Side-chain substitutions in a minibinder against a site-specific integrase

The target was a site-specific integrase from Methylobacteriaceae.

Target sequence: MNPAHRIRLPRADNARDRRLNEGEYRRLMVALDSSSRWYMKPIVIIALETGMRRGEILSLEAKNVNLVDGIAYLPLTKSGRSRRVPLTPKAIETLEPLLNRLRLFPISAPSVRQGWLDITRRAALIDFRLHDCRHEAISRFFEMRLSVPEVALISGHRSLAMLHRYTHLRPENVARKIRSLSK

Starting binder sequence: GKKEKQLKRIKEMTKVLALIAEEVKDNWKKLVEYIRQGSPKAEAQRKEFIRMVQLYLSEKAKLMQHIKDYFQ

A model of the two together, with the target as the first chain:
């Protein structure tokens, strides 16, 4: 039982493993496209493409978005440190029309919360939270083979332990990898 | 007006329902494939297929009610 004693359970706040499948994504886009709340579609796309938290997205200012370099600067984050977030082509396309504003999303958190509840009902999405977009983005980054330090840079996690659930760092998996590489 | 908003909602719901119908069909094909292969995934896929059929019927009922309300 020695190896089992070394395995720590994930913290409860990171325990959700709710992914967004292709059909759900398509239904979500239909609801977002028909929404009267103009800000919901770009907010959700940015969350899915970058993993940014709702508050970080709502704090975006045009002066901190560099579309040529594909970087968004976040000067003050939940972690208490600034970071520079790489932007995918879809994120760039989504942000470009909003850069004529000083603050890209002059929208309150309660308004986004209300919009999200309406969107998920209209899309027939069961038990999918706006914050689950961040989990989806992080999962996609690891599926793209980004390293733990690279994903931590993007996501702003201060403790790499919060990312271990995505890395498959379990003795059995490591043993299997060592055997495969030792040929 | 009110009728225009109701019609827009019905059109949206119709699109969502059509997508759910596609997902039901895809889940059925996947279930049949897992059964044919003897895959251990078949039981989980059967539960997912049933869940998606239930979602389809629930959303269809909501759409029918919106259509009924539109025509009084």
């Amino acid at each position: 039982m020695n190896p089992a004693h070394r395995i720590r359970l994930p913290r409860a706040d990171n325990a959700r493993d709710r992914r967004l499948n292709e059909g759900e994504y398509r239904r979500l886009m239909v609801a977002l496209d028909s929404s009267s709340r103009w800000y919901m579609k770009p907010i959700v796309i940015i969350a899915l493409e970058t993993g940014m938290r709702r508050g970080e997205i709502l704090s975006l200012e045009a002066k901190n978005v560099n579309l040529v370099d594909g970087i968004a600067y976040l000067p003050l984050t939940k972690s208490g440190r600034s970071r520079r977030v790489p932007l995918t082509p879809k994120a760039i396309e989504t942000l470009e029309p909003l850069l004529n504003r000083l603050r890209l999303f002059p929208i309150s958190a309660p308004s986004v919360r209300q919009g999200w509840l309406d969107i998920t009902r209209r899309a027939a999405l069961i038990d999918f939270r706006l914050h689950d977009c961040r989990h989806e983005a992080i999962s996609r980054f690891f599926e793209m083979r980004l390293s733990v330090p690279e994903v931590a840079l993007i996501s702003g996690h201060r403790s790499l332990a919060m990312l271990h659930r995505y890395t498959h760092l379990r003795p059995e998996n490591v043993a299997r990898k060592i055997r495969s590489l030792s040929k | 007006g009110k009728k225009e908003k109701q019609l827009k909602r019905i059109k949206e719901m119709t699109k969502v329902l059509a997508l759910i119908a596609e997902e039901v069909k895809d889940n059925w094909k996947k279930l049949v494939e897992y059964i044919r292969q003897g895959s251990p995934k078949a039981e989980a896929q059967r539960k997912e297929f049933i869940r998606m059929v239930q979602l389809y019927l629930s959303e269809k009922a909501k759409l029918m009610q919106h259509i009924k309300d539109y025509f009084q």

Every structure and binding outcome below was predicted by computation, and none was measured.

1. The R9F+E22A mutant was predicted to bind about as well as the starting design, which remained the reference, meaning the best design so far. On the binder's first helix, F9 still lay against target R122, without the like-charge pairing that R9 had brought. A22, however, gave up a salt bridge to target R26. A gain may have offset a loss, or both changes may have mattered little.

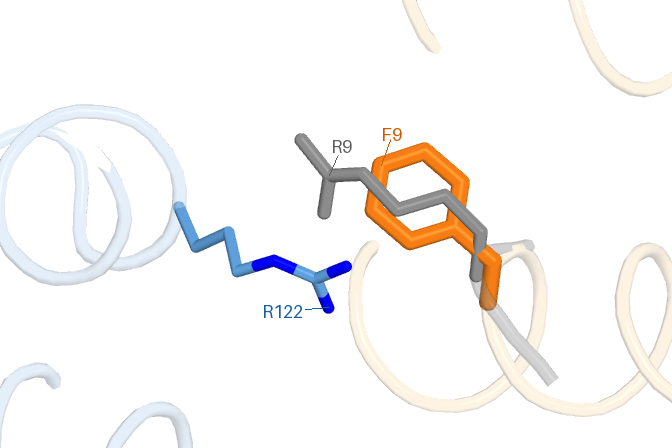
R9F beside target R122, with the old side chain in gray, the new one in orange and the target in blue. Dashes in these pictures mark polar contacts in a single prediction; a bond that most other predictions lack is treated as absent in the text.

2. R9D+E23W, compared with the reference, was predicted to reduce affinity sharply. Binder E23 had rested against target G23 and formed a salt bridge with target R27, a bond that tryptophan cannot make. Aspartate at position 9 might have seemed a good partner for target R122, but the mutant could not be placed reliably, so its contacts were unknown.

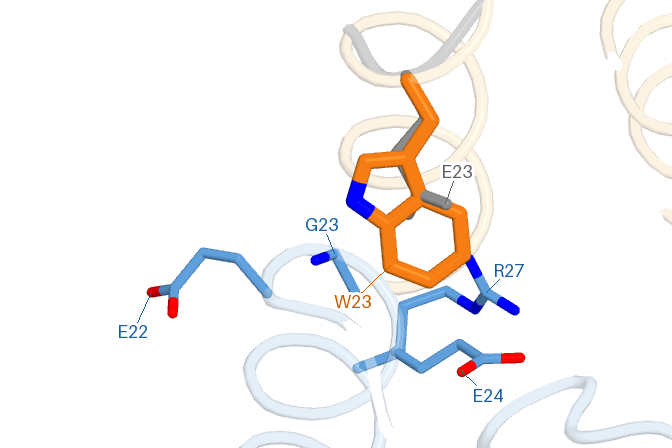
E23W laid onto the reference pose, near target G23, E24 and R27.

3. E12I+E59D pushed predicted binding far downward. Binder E12 had made a hydrogen bond to target S34 and a salt bridge to target R122, while E59, on the second helix, had touched target A124. No dependable complex emerged. Isoleucine's inability to make either polar bond was a plausible cause, although the shorter side chain at 59 could have contributed.

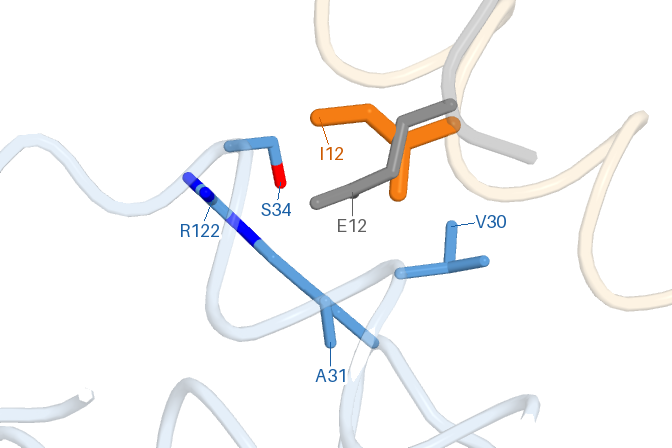
E12I among target V30, A31, S34 and R122.

4. Next came R9Q+E23R, which badly hurt modelled binding. The mutant's position on the target was uncertain. Glutamine removed a positive charge near target R122, but arginine introduced one where binder E23 had paired with target R27, probably turning an attraction into a repulsion.

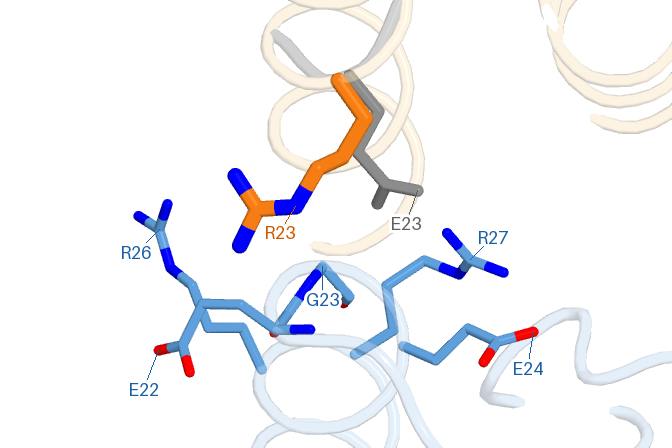
E23R laid onto the reference pose, near target G23, R26 and R27.

5. For I20L+M52Q, predicted binding was stronger than that of the reference. Binder L20 leaned on target R27 as isoleucine had, and position 52, on the second helix, only grazed that arginine before and after. The new contact appeared elsewhere, between binder L55 and target I126. A small adjustment in packing may have drawn the second helix in, but neither substitution could be credited alone. Both were carried forward in the new reference.

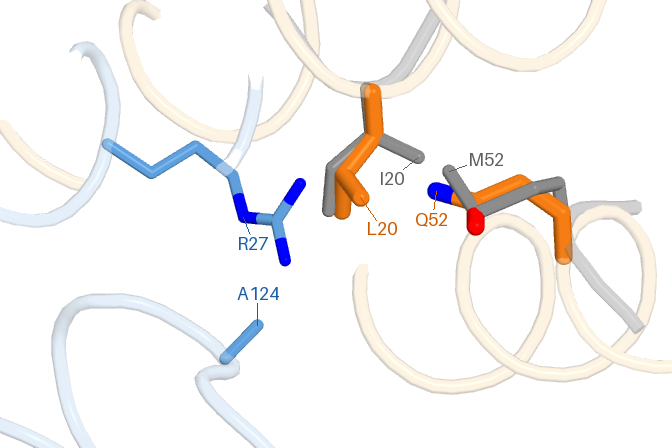
I20L+M52Q with target R27 and A124.

6. The L19E+L20Q mutant lost much of its predicted affinity. Binder L19 had lain along target R26 and R27, and L20 along the latter; the mutant had no trustworthy placement. Arginine has a hydrocarbon stem beneath its charged tip, and the leucines probably covered these stems better than polar side chains could, even one of complementary charge.

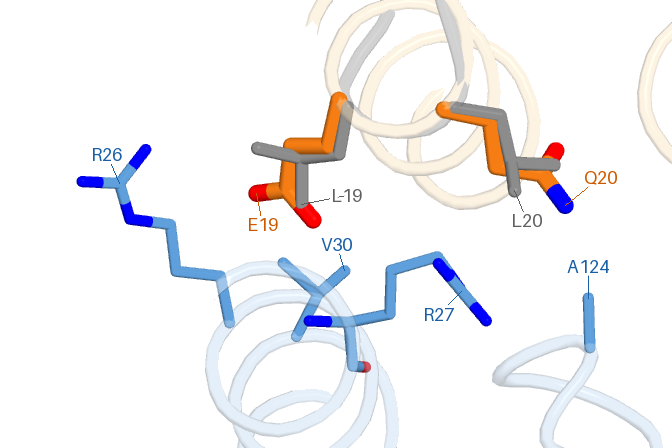
L19E+L20Q laid onto the reference pose, with target R26, R27, V30 and A124.

7. With R9Q+L19K, the binder was expected to bind far worse. No reliable arrangement was found, but lysine at 19 would have brought a positive charge to target R26 and R27, where leucine had fitted. Repulsion was a reasonable explanation, although R9Q, also present in mutant 4, was never tested alone.

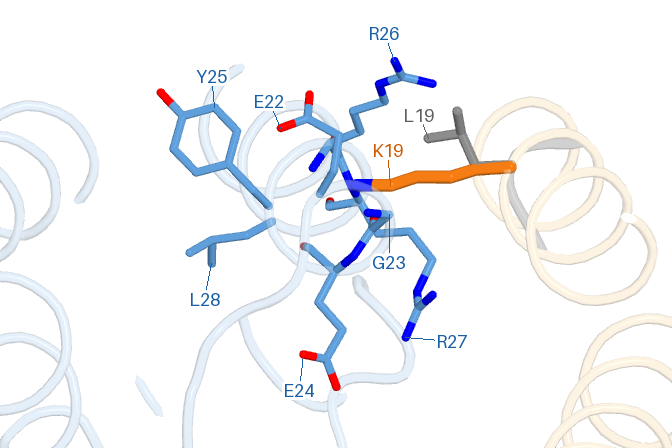
L19K laid onto the reference pose, beside the target stretch that includes R26 and R27.

8. Relative to the reference, K8Y+L20Y was predicted to weaken affinity greatly. Binder K8 had only brushed target S34, whereas L20 had sat against target R27. An aromatic ring may have been too bulky at position 20, but the modelled complex was too uncertain to show this.

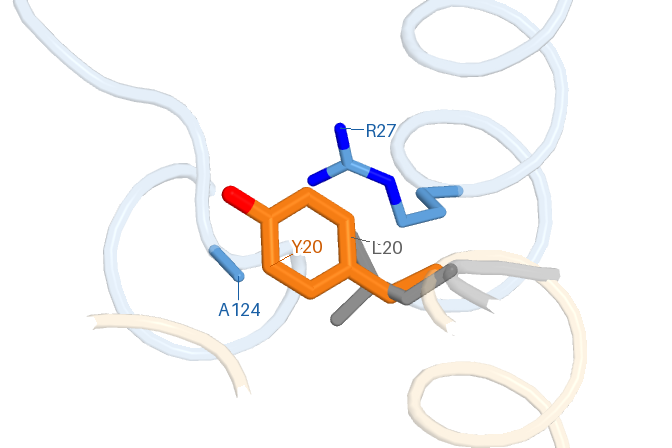
L20Y with target R27 and A124.

9. V16I+E59Y moved predicted binding upward. Binder V16 had touched target V30 and A123, and the slightly larger isoleucine also reached target R27. Binder Y59 kept the contact that glutamate had made with target A124 and added a hydrogen bond to the backbone of target R122. Fuller nonpolar packing, the new bond or both could have explained the gain. This mutant became the reference.

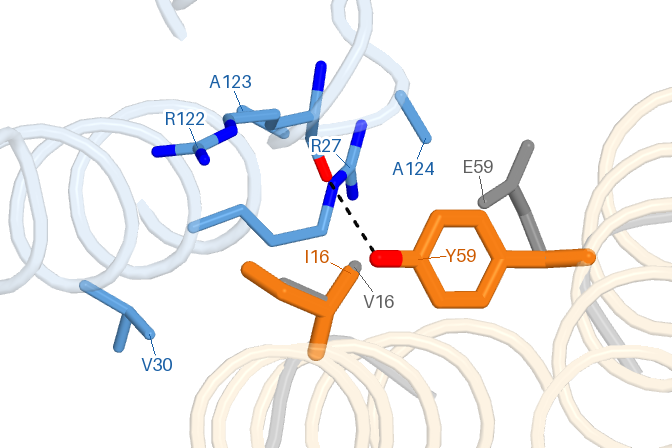
V16I+E59Y with target R27, V30, R122, A123 and A124.

10. Then came I16V+Y56F, which left computed binding about the same. This time binder V16 reached target R27, V30 and A123, just as isoleucine did. Neither aromatic residue at 56 made a lasting contact, and binder E12 lost its hydrogen bond to target S34. The tolerated return to valine suggested that E59Y had supplied most of the previous gain, provided Y56F was masking nothing. The reference kept I16 and Y56.

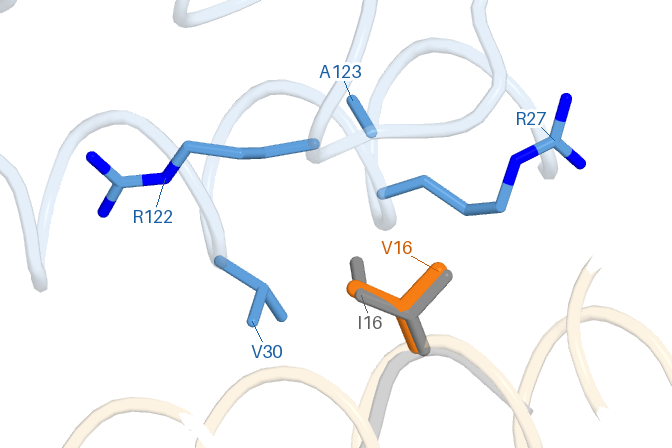
I16V with target R27, V30, R122 and A123.

11. For L19M+Y59D, modelled binding was weaker than that of the reference. Binder M19 retained the contacts with target R26 and R27 and extended to target V30. The short D59, by contrast, scarcely reached target A124 and lacked the hydrogen bond to the target's R122 backbone. The contacts pointed to the missing tyrosine as the likelier cause.

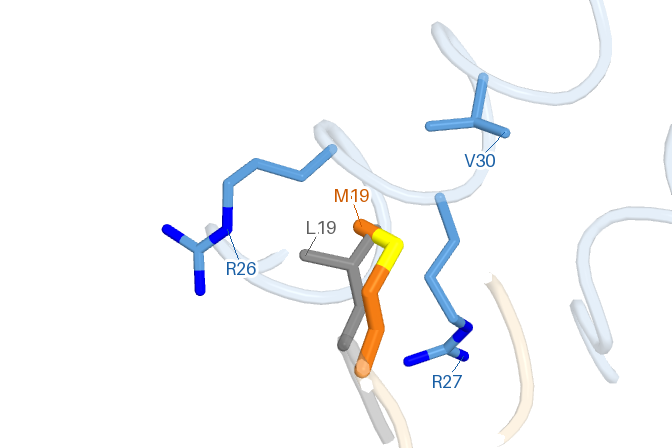
L19M with target R26, R27 and V30.

12. The R9K+I16M mutant suffered a large loss of predicted affinity. Binder K9 no longer engaged the target, losing both the packing against target R122 and the like-charge approach to target R121 and R122. Binder E12 also stopped packing against target R122. Meanwhile, M16 added target A31 to its contacts, and binder L19 reached target V30. Poorer coverage of the arginine or an awkward fit for methionine may have outweighed these additions.

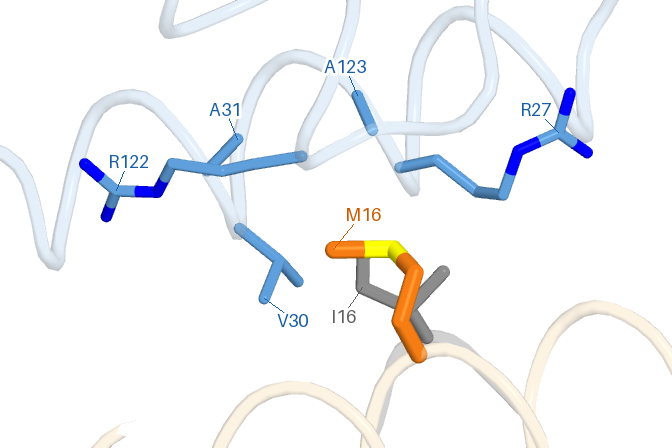
I16M with target R27, V30, A31, R122 and A123.

13. The E12D+E23G mutant was computed to bind far worse. Binder D12 kept the hydrogen bond to target S34 but, being one carbon shorter, lost the salt bridge and packing with target R122. Glycine at binder position 23 lost the bridge to target R27 and may also have destabilized the helix. A new contact between binder L20 and target A124 evidently did not compensate. The acidic residues seemed to need reach as well as charge.

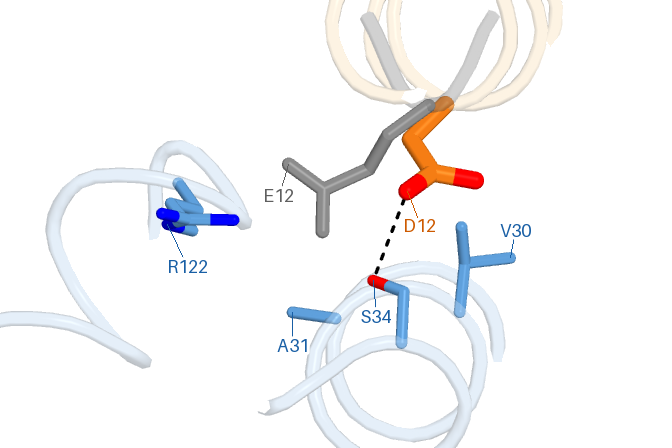
E12D among target V30, A31, S34 and R122.

14. K8R+L55Y was predicted to lower affinity steeply from the reference. Binder R8 lost lysine's marginal contact with target S34, Y55 met target A124 and I126 as leucine had, and binder L20 gained target A124. These contacts did not explain the drop. Possibly a large, rigid ring suited this loop of the target less well than leucine.

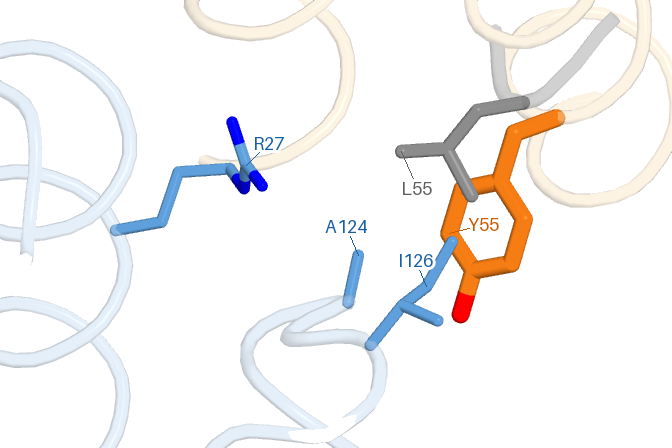
L55Y with target R27, A124 and I126.

15. L20M+Y59N sent expected binding downward. Binder M20 stayed on target R27 and also reached target A124. N59 hardly touched that alanine and made no hydrogen bond to the backbone of target R122. As in mutant 11, a short polar residue at 59 accompanied a decline. Because asparagine is neutral, the loss of tyrosine's length and ring was a better shared explanation than charge.

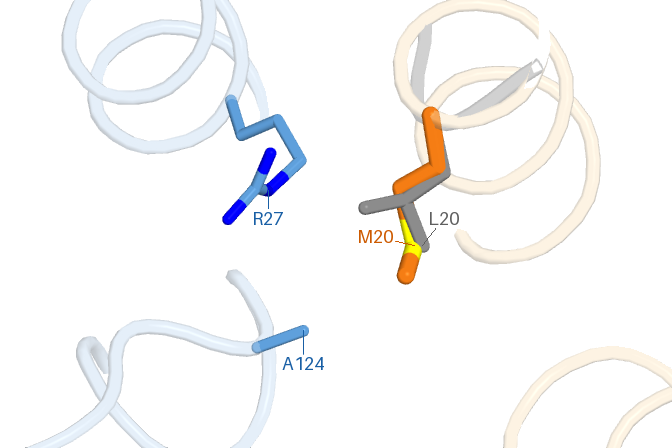
L20M with target R27 and A124.

16. The next pair was E12L+L55F, which severely hurt predicted binding. Binder L12 lay against target V30, S34 and R122 but could make neither of glutamate's polar bonds. F55 still met target A124 and I126. Elsewhere, binder R9 came away from target R122 and binder L19 gained target V30. The lost salt bridge echoed mutant 13 and the ring at 55 echoed mutant 14, so either could have been responsible.

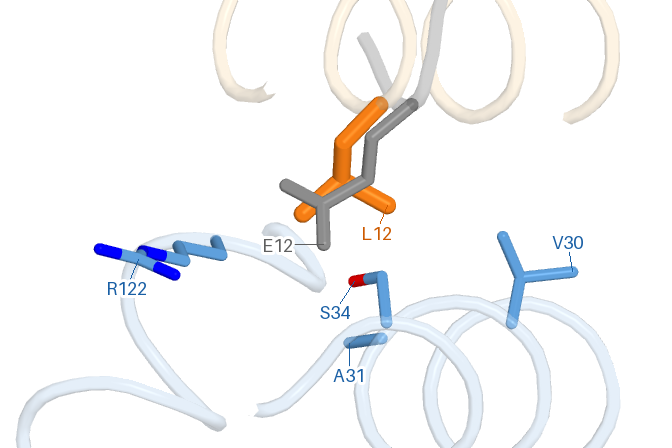
E12L among target V30, A31, S34 and R122.

17. For L19M+E23R, computed binding was far weaker than that of the reference. The mutant could not be positioned with confidence. Methionine at 19 had preserved the contacts with target R26 and R27 in mutant 11, so suspicion fell mainly on the charge reversal at 23, which removed the acidic partner of target R27.

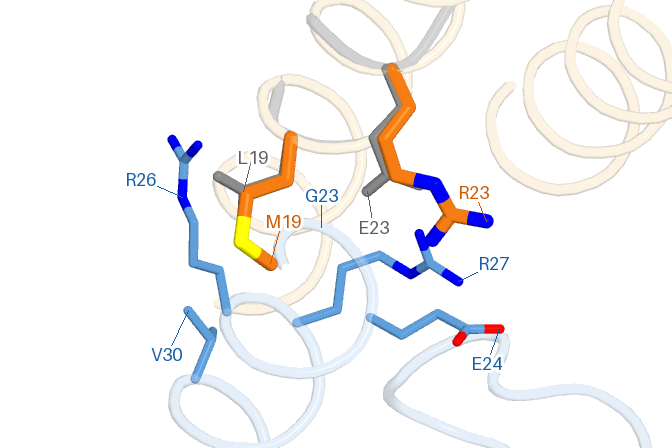
L19M+E23R laid onto the reference pose, with target G23, R26, R27 and V30.

18. The I16E+L20R mutant lost a great deal of predicted affinity. Binder I16 had nestled against target R27, V30 and A123, with L20 also on that arginine, and no credible complex was obtained after the change. Glutamate probably paid a penalty for entering a largely nonpolar patch, while the new arginine may have been repelled by target R27.

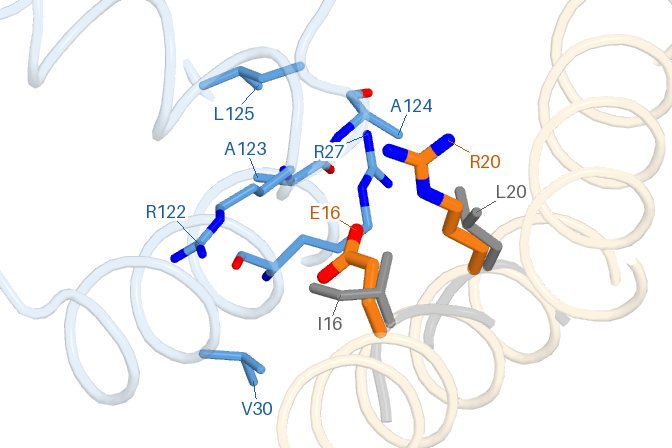
I16E+L20R laid onto the reference pose, with target R27, V30, A123 and A124.

The best design overall was mutant 9, which carried V16I+I20L+M52Q+E59Y. It was predicted to bind far better than the starting design, and its interface was modelled with confidence.

Final binder sequence: GKKEKQLKRIKEMTKILALLAEEVKDNWKKLVEYIRQGSPKAEAQRKEFIRQVQLYLSYKAKLMQHIKDYFQ

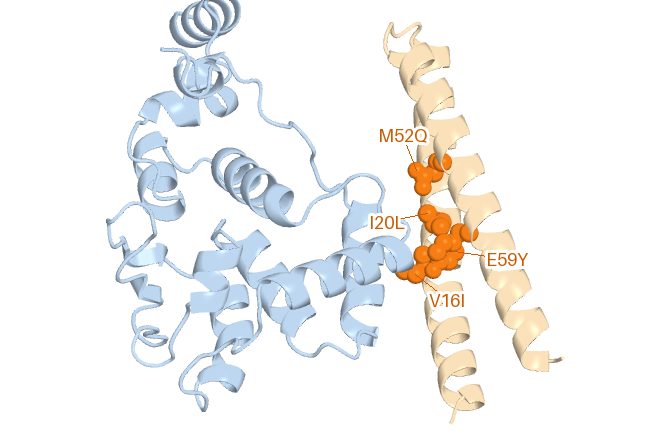
The whole final complex, with the target in pale blue, the binder in pale orange and the side chains that differ from the start as orange spheres.

The predictions favored a binder that met this arginine-rich site with an aliphatic center flanked by long acidic side chains. On the first helix, that meant isoleucine or valine at 16 against target V30 and A123, and leucines at 19 and 20 against target R26 and R27, with binder K15 also touching target V30. Glutamates at 12 and 23 paired with target R122 and R27, respectively, while the bridge from binder E22 to target R26 appeared more dispensable. On the second helix, the predictions favored leucine at 55 against target A124 and I126, and tyrosine at 59 to reach the backbone of target R122.

They disfavored designs with charged residues at 16, 19 or 20, aromatic rings at 20 or 55, short polar residues at 59, or any tested replacement of E12 or E23, as well as the seemingly mild R9K+I16M. Because every mutant carried a pair of substitutions, these preferences for single positions remained inferences.